Mutating a minibinder against a MarR family regulator

The target is a MarR family winged helix-turn-helix transcriptional regulator from Gaiella sp.

Target sequence: MTDQASAQSVFGRLLHAHGTLMRAVEARLRAEHGLSANDFETLLHLSRDAQGEMRRIDLAARLRLTPSGVTRLLDGLEEAGLTGRRNCPADARVTYSVLTSSGREMLQKASCTHAAVCEELIGSHLSPAELDDLLGLLARLPGGDEFDAGCCHGGADTTT

Starting binder, the first parent: SLSLYYEQEIVYAMVIFAAKVSNLTNELYEIMLLELQYIIDELEEDLEEYPDDEEIREFLEDVKEFREKVEERYEAKLAAQ

Every structure and binding outcome here comes from computation, and none is measured.

What does L2P+E9Q do to the starting binder?

Prediction: Binding is predicted to weaken, so the parent stays. Binder L2 rests against target R72, whereas proline only grazes target S36. In the binder's first helix, neutral Q9 gives up the salt bridge from E9 to target R64. The whole binder shifts, and either mutation could be responsible.

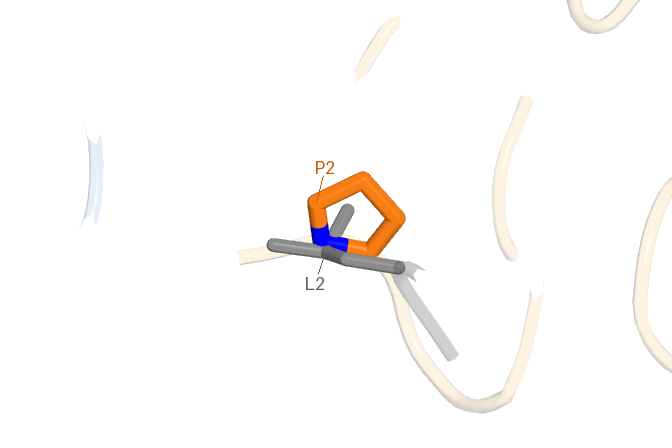
L2P, with the old binder laid onto the new pose, shows the old side chain in gray and the new in orange, with no target residue (blue in close-ups) near enough to draw. The close-ups each come from a single predicted structure, whose polar contacts are dashed; some don't hold up in repeat predictions, and the text doesn't count them.

How does I31S+E55L fare?

Prediction: Predicted binding is far weaker, and the mutant is dropped. In the parent, I31 in the second helix lies against target G12 and L15, while E55 in the third hydrogen bonds to target T66 and S68. Serine offers less nonpolar surface and a leucine side chain cannot hydrogen bond, but the mutant cannot be placed reliably, so both explanations are inferences.

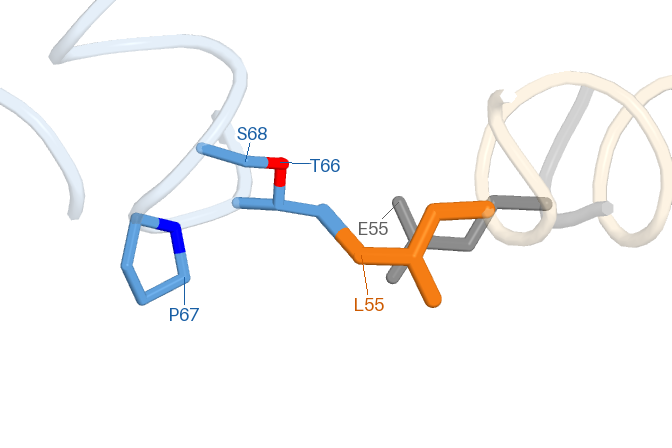
E55L is shown with target T66, P67 and S68.

What follows from F17G+E35Q?

Prediction: This pair is predicted to weaken binding greatly, and the parent stands. Binder F17 covers target Q8 and F11, and binder E35 touches target L15, hydrogen bonds to H16 and forms a salt bridge with R23. No trustworthy complex emerges, plausibly because one mutation removes a whole side chain and the other a charge.

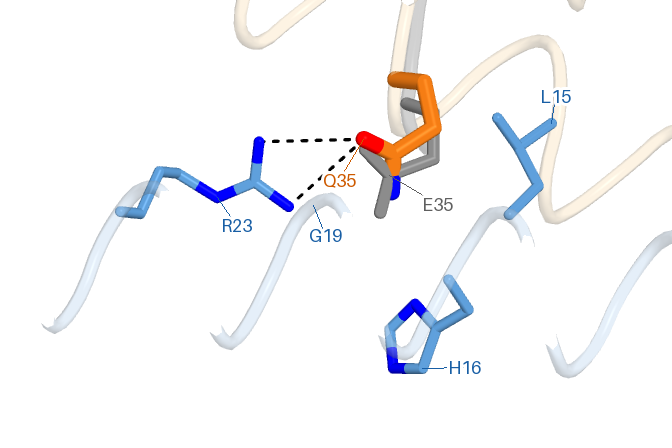
E35Q appears beside target L15, H16, G19 and R23.

Where does L2F+E9K leave binding?

Prediction: Predicted binding is weaker than the parent's, so neither mutation is kept. Binder F2 reaches target G69 as well as R72, but K9 loses the salt bridge to target R64 and the binder moves. Lysine presumably suits the neighborhood of an arginine poorly, since both are positive.

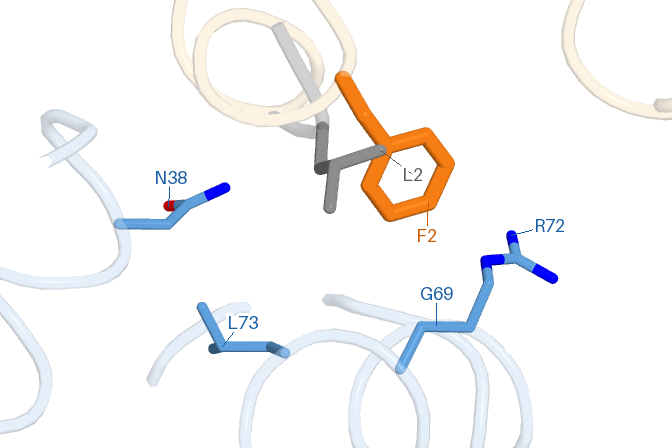
L2F is drawn with target N38, G69, R72 and L73.

What happens with L4N+L34A?

Prediction: Predicted binding falls sharply, and the parent remains. Binder L4 leans on target T66, whereas the polar N4 sits by target A37, and neighboring binder Y5 no longer lies against target R64 and T66. Binder A34 loses a faint contact with target H16. Displacement of the first helix may be the larger cost, though neither mutation is tested alone.

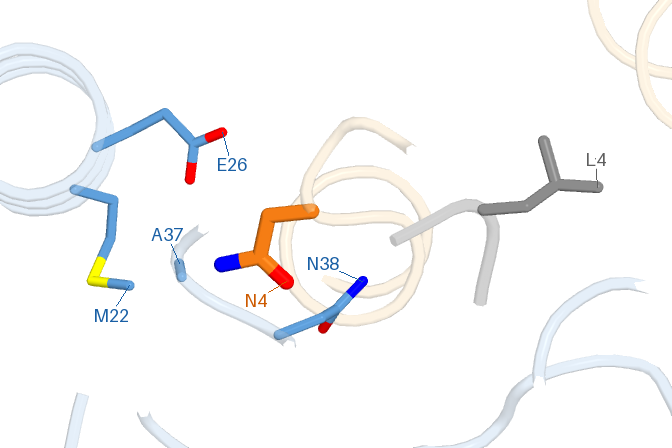
L4N, with the old binder laid onto the new pose, is shown near target M22, E26, A37 and N38.

How about Y38L+E42Y, both in the binder's second helix?

Prediction: The mutant is predicted to bind more weakly and is set aside. Binder Y38 lies against target R23, which leucine hardly reaches. Binder position 42 has no stable target contact as either residue, so the new tyrosine apparently does not replace the lost packing.

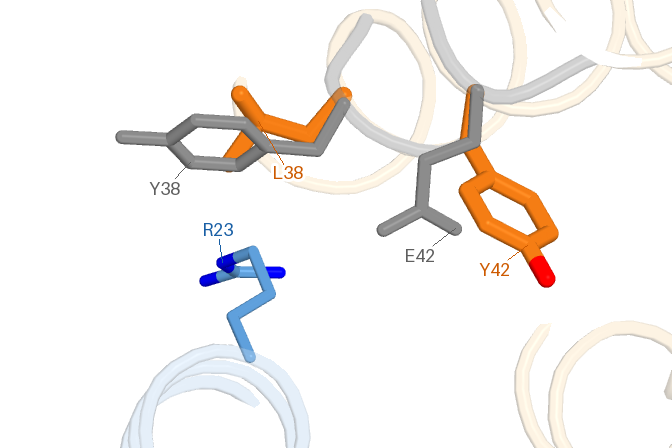
Y38L and E42Y are shown with target R23.

What should we expect of Y5L+Y38F?

Prediction: Weaker binding is predicted, leaving the parent in place. Binder Y5 lies along the target loop R64, L65 and T66 and makes a backbone hydrogen bond to R64, but L5 merely brushes target N38. Binder F38 still meets target R23, so the lost hold on the loop is the likelier cause.

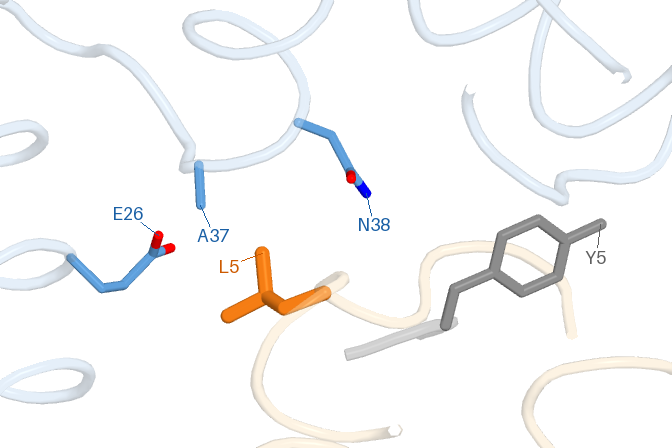
L5 from Y5L, with the old binder overlaid on the new pose, appears with target E26, A37 and N38.

What is the effect of Y5A+L28Q?

Prediction: Predicted binding is much weaker, and the pair is discarded. Alanine removes the ring that spans target R64, L65 and T66, while glutamine puts a polar group where binder L28 meets target Q8 and F11. Two patches probably suffer at once, although the mutant's placement is too uncertain to inspect.

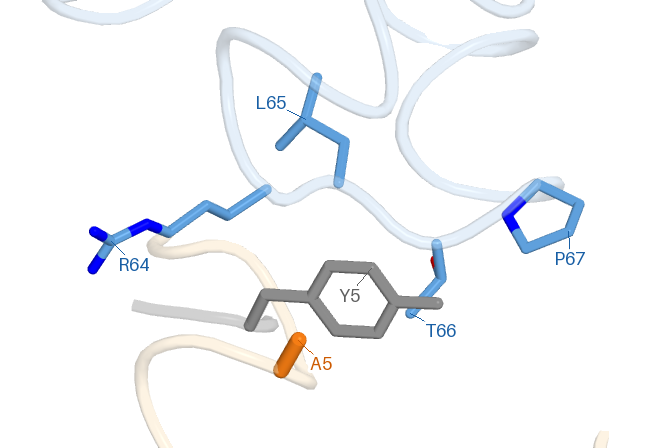
Y5A is drawn beside target R64, L65, T66 and P67.

How does F17V+N26D compare with the parent?

Prediction: Predicted binding is stronger, and this mutant becomes the parent. Binder V17 keeps the nonpolar contact with target F11 while giving up Q8, which suggests that a large ring is unnecessary here. Binder position 26 has no lasting target contact before or after. The contacts do not explain the gain.

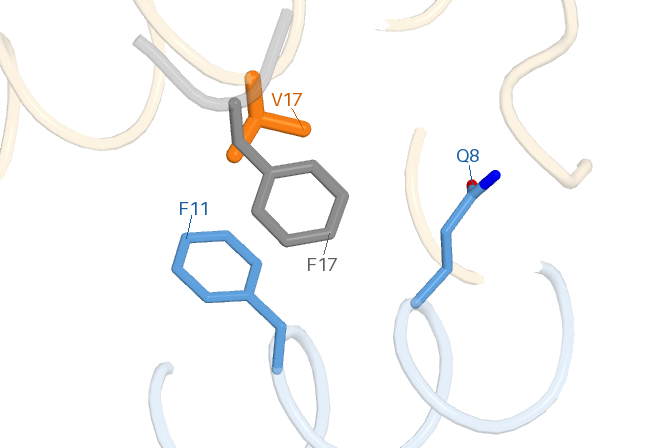
F17V is shown with target Q8 and F11.

What does Y6K+D46E do?

Prediction: It is predicted to strengthen binding, and both mutations are carried forward. Binder Y6 touches and hydrogen bonds to target H18. K6 instead hydrogen bonds to target N38, forms a salt bridge with E41 and lies against R64. Binder E46, one carbon longer than aspartate, just reaches target R72. Better charge pairing may help, but the credit cannot be divided.

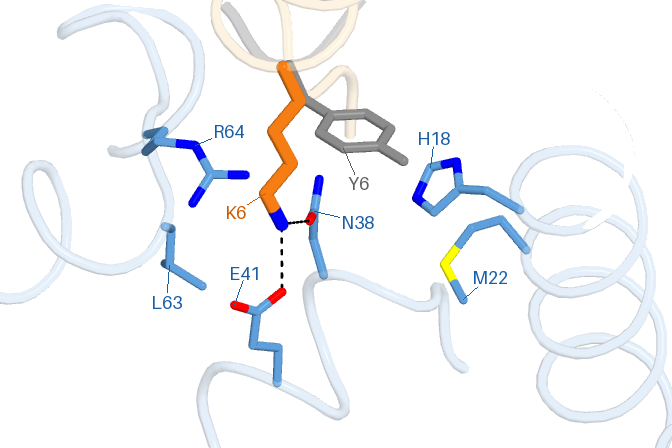
Y6K appears among target H18, M22, N38, E41, L63 and R64.

And if the parent receives L24P+E35Q?

Prediction: Far weaker binding is predicted, so the parent is retained. Binder loop position 24 only skims target Q8 either way. Binder Q35 still touches target L15, but loses H16 and trades the R23 salt bridge for a hydrogen bond. Both mutants carrying E35Q fare badly, which suggests that the charge matters, though proline may also strain the loop.

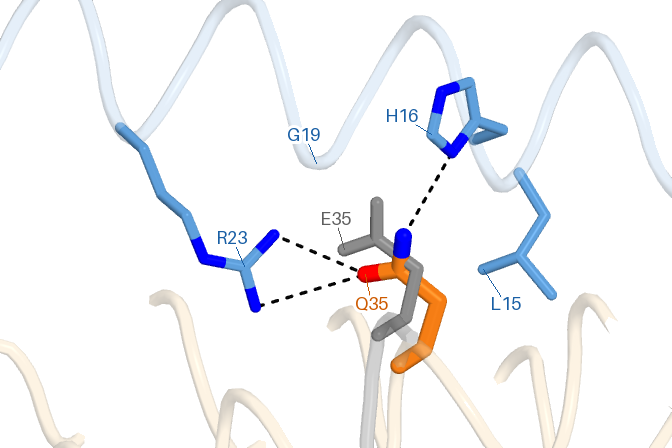
E35Q is shown with target L15, H16, G19 and R23.

What comes of K6E+Y38N?

Prediction: Predicted binding is about the same, and the parent stays. Binder E6 loses the bonds to target N38 and E41 but still touches R64, and binder N38 still meets target R23. New contacts elsewhere, including binder A13 against target F11, may compensate. Neither the lysine's salt bridge nor the tyrosine's ring seems indispensable.

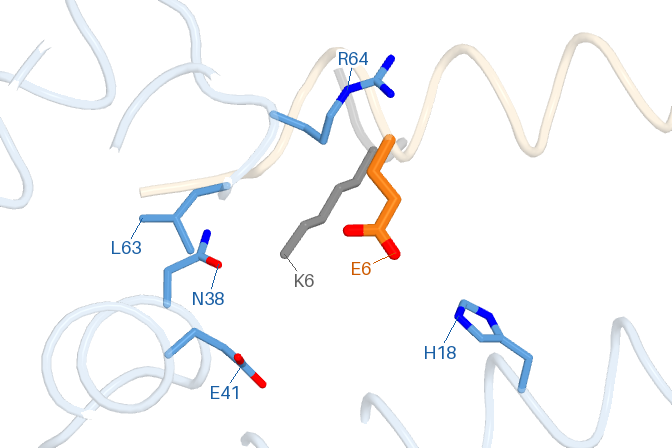
K6E is drawn with target H18, N38, E41, L63 and R64.

How does the binder respond to E9Q+E55F?

Prediction: The pair is predicted to weaken binding severely and is not kept. Binder Q9 loses the salt bridge to target R64, and F55 loses the contact with target T66. Binder Y5 also stops packing along that loop. Every mutant that replaces E9 does worse, so its charge plausibly helps hold the first helix in place.

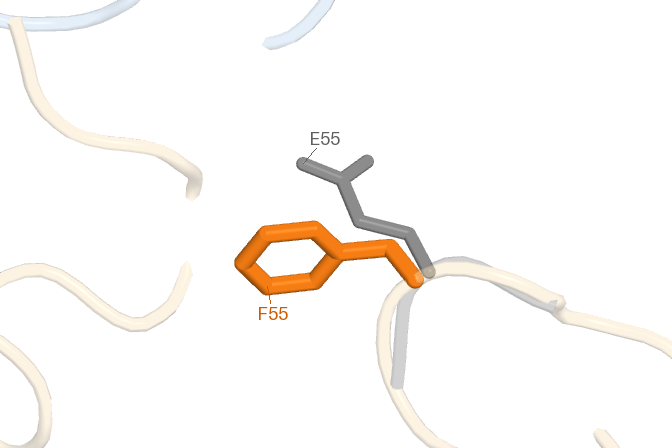
E55F is shown with the old binder laid onto the new pose and no target residue close enough to draw.

What about E7L+V21S?

Prediction: Stronger binding is predicted, making this mutant the new parent. In a binder loop, V21 scarcely reaches target Q8, whereas the hydroxyl of S21 hydrogen bonds to it. Binder position 7 has no steady partner as either residue. Elsewhere, binder M14 gains target F11 and binder S3 bonds to the backbone of target L63, while binder K6 loses its salt bridge. The bond to Q8 is a plausible contributor, but is not tested alone.

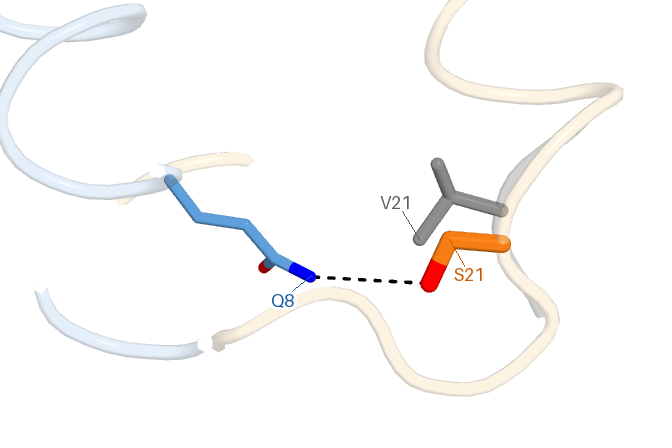
V21S appears beside target Q8.

Where does I16T+I56T lead?

Prediction: Predicted binding is essentially unchanged, and the parent is kept. Binder position 16 has no stable target contact either way, and T56 loses only a glancing touch on target R72. These isoleucines offer the target little, which may be why a smaller, more polar residue is tolerated.

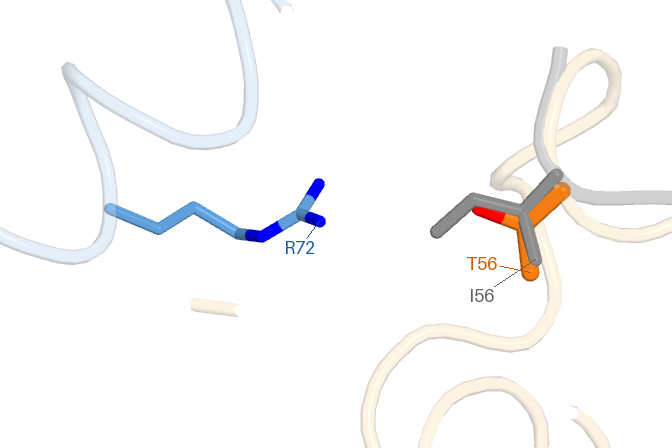
I56T is shown with target R72.

What happens with L4H+Y50H?

Prediction: Predicted binding is weaker, so the parent stands. Binder H4 still meets target T66, and binder H50 keeps the contact with target R72 and adds a hydrogen bond. Binder K6 regains target E41, but binder S1 loses target L73 and binder S3 loses its bond to target N38. These mixed changes do not clearly explain the decline.

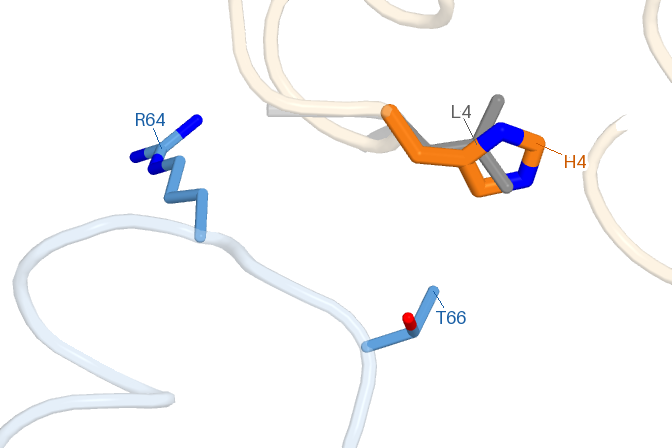
L4H is drawn with target R64 and T66.

The best design overall carries Y6K+E7L+F17V+V21S+N26D+D46E. Its predicted binding is far stronger than the starting binder's, and its interface is modelled with confidence.

Final sequence: SLSLYKLQEIVYAMVIVAAKSSNLTDELYEIMLLELQYIIDELEEELEEYPDDEEIREFLEDVKEFREKVEERYEAKLAAQ

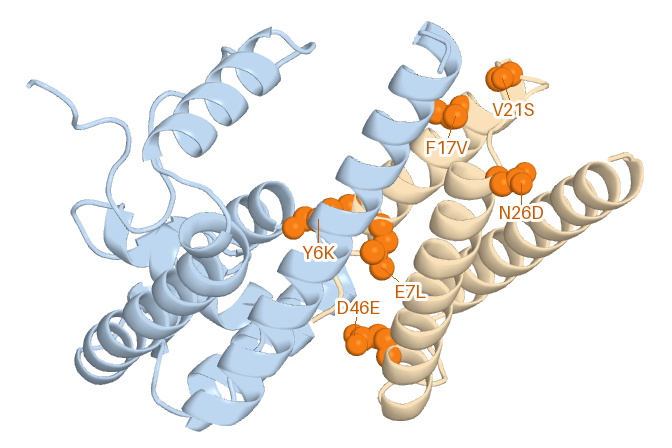
The final complex shows the target in pale blue and the binder in pale orange, with side chains that differ from the start as orange spheres.

What, then, does this target want from a binder? The mutations come in pairs, so single-position preferences are inferences. At the target loop from R64 to T66, the predictions favor leucine at binder position 4, tyrosine at 5 and a negative charge at 9, with glutamate retained at 55. Along target F11, G12 and L15, they favor nonpolar side chains at binder positions 14, 17, 28 and 31, with valine sufficient at 17.

Around that patch, the favored design supplies polar partners. Binder S21 and the backbones of N23 and T25 hydrogen bond to target Q8. Acids meet the target's arginines: binder E27 pairs with R13, E35 with R23, and E46 and D53 with R72. Binder positions 6, 16, 38 and 56 appear to allow some variation.

The predictions disfavor removing the charge from binder E9 or E35, stripping the ring from Y5, and replacing the nonpolar residues that line the target helix with glycine or polar side chains.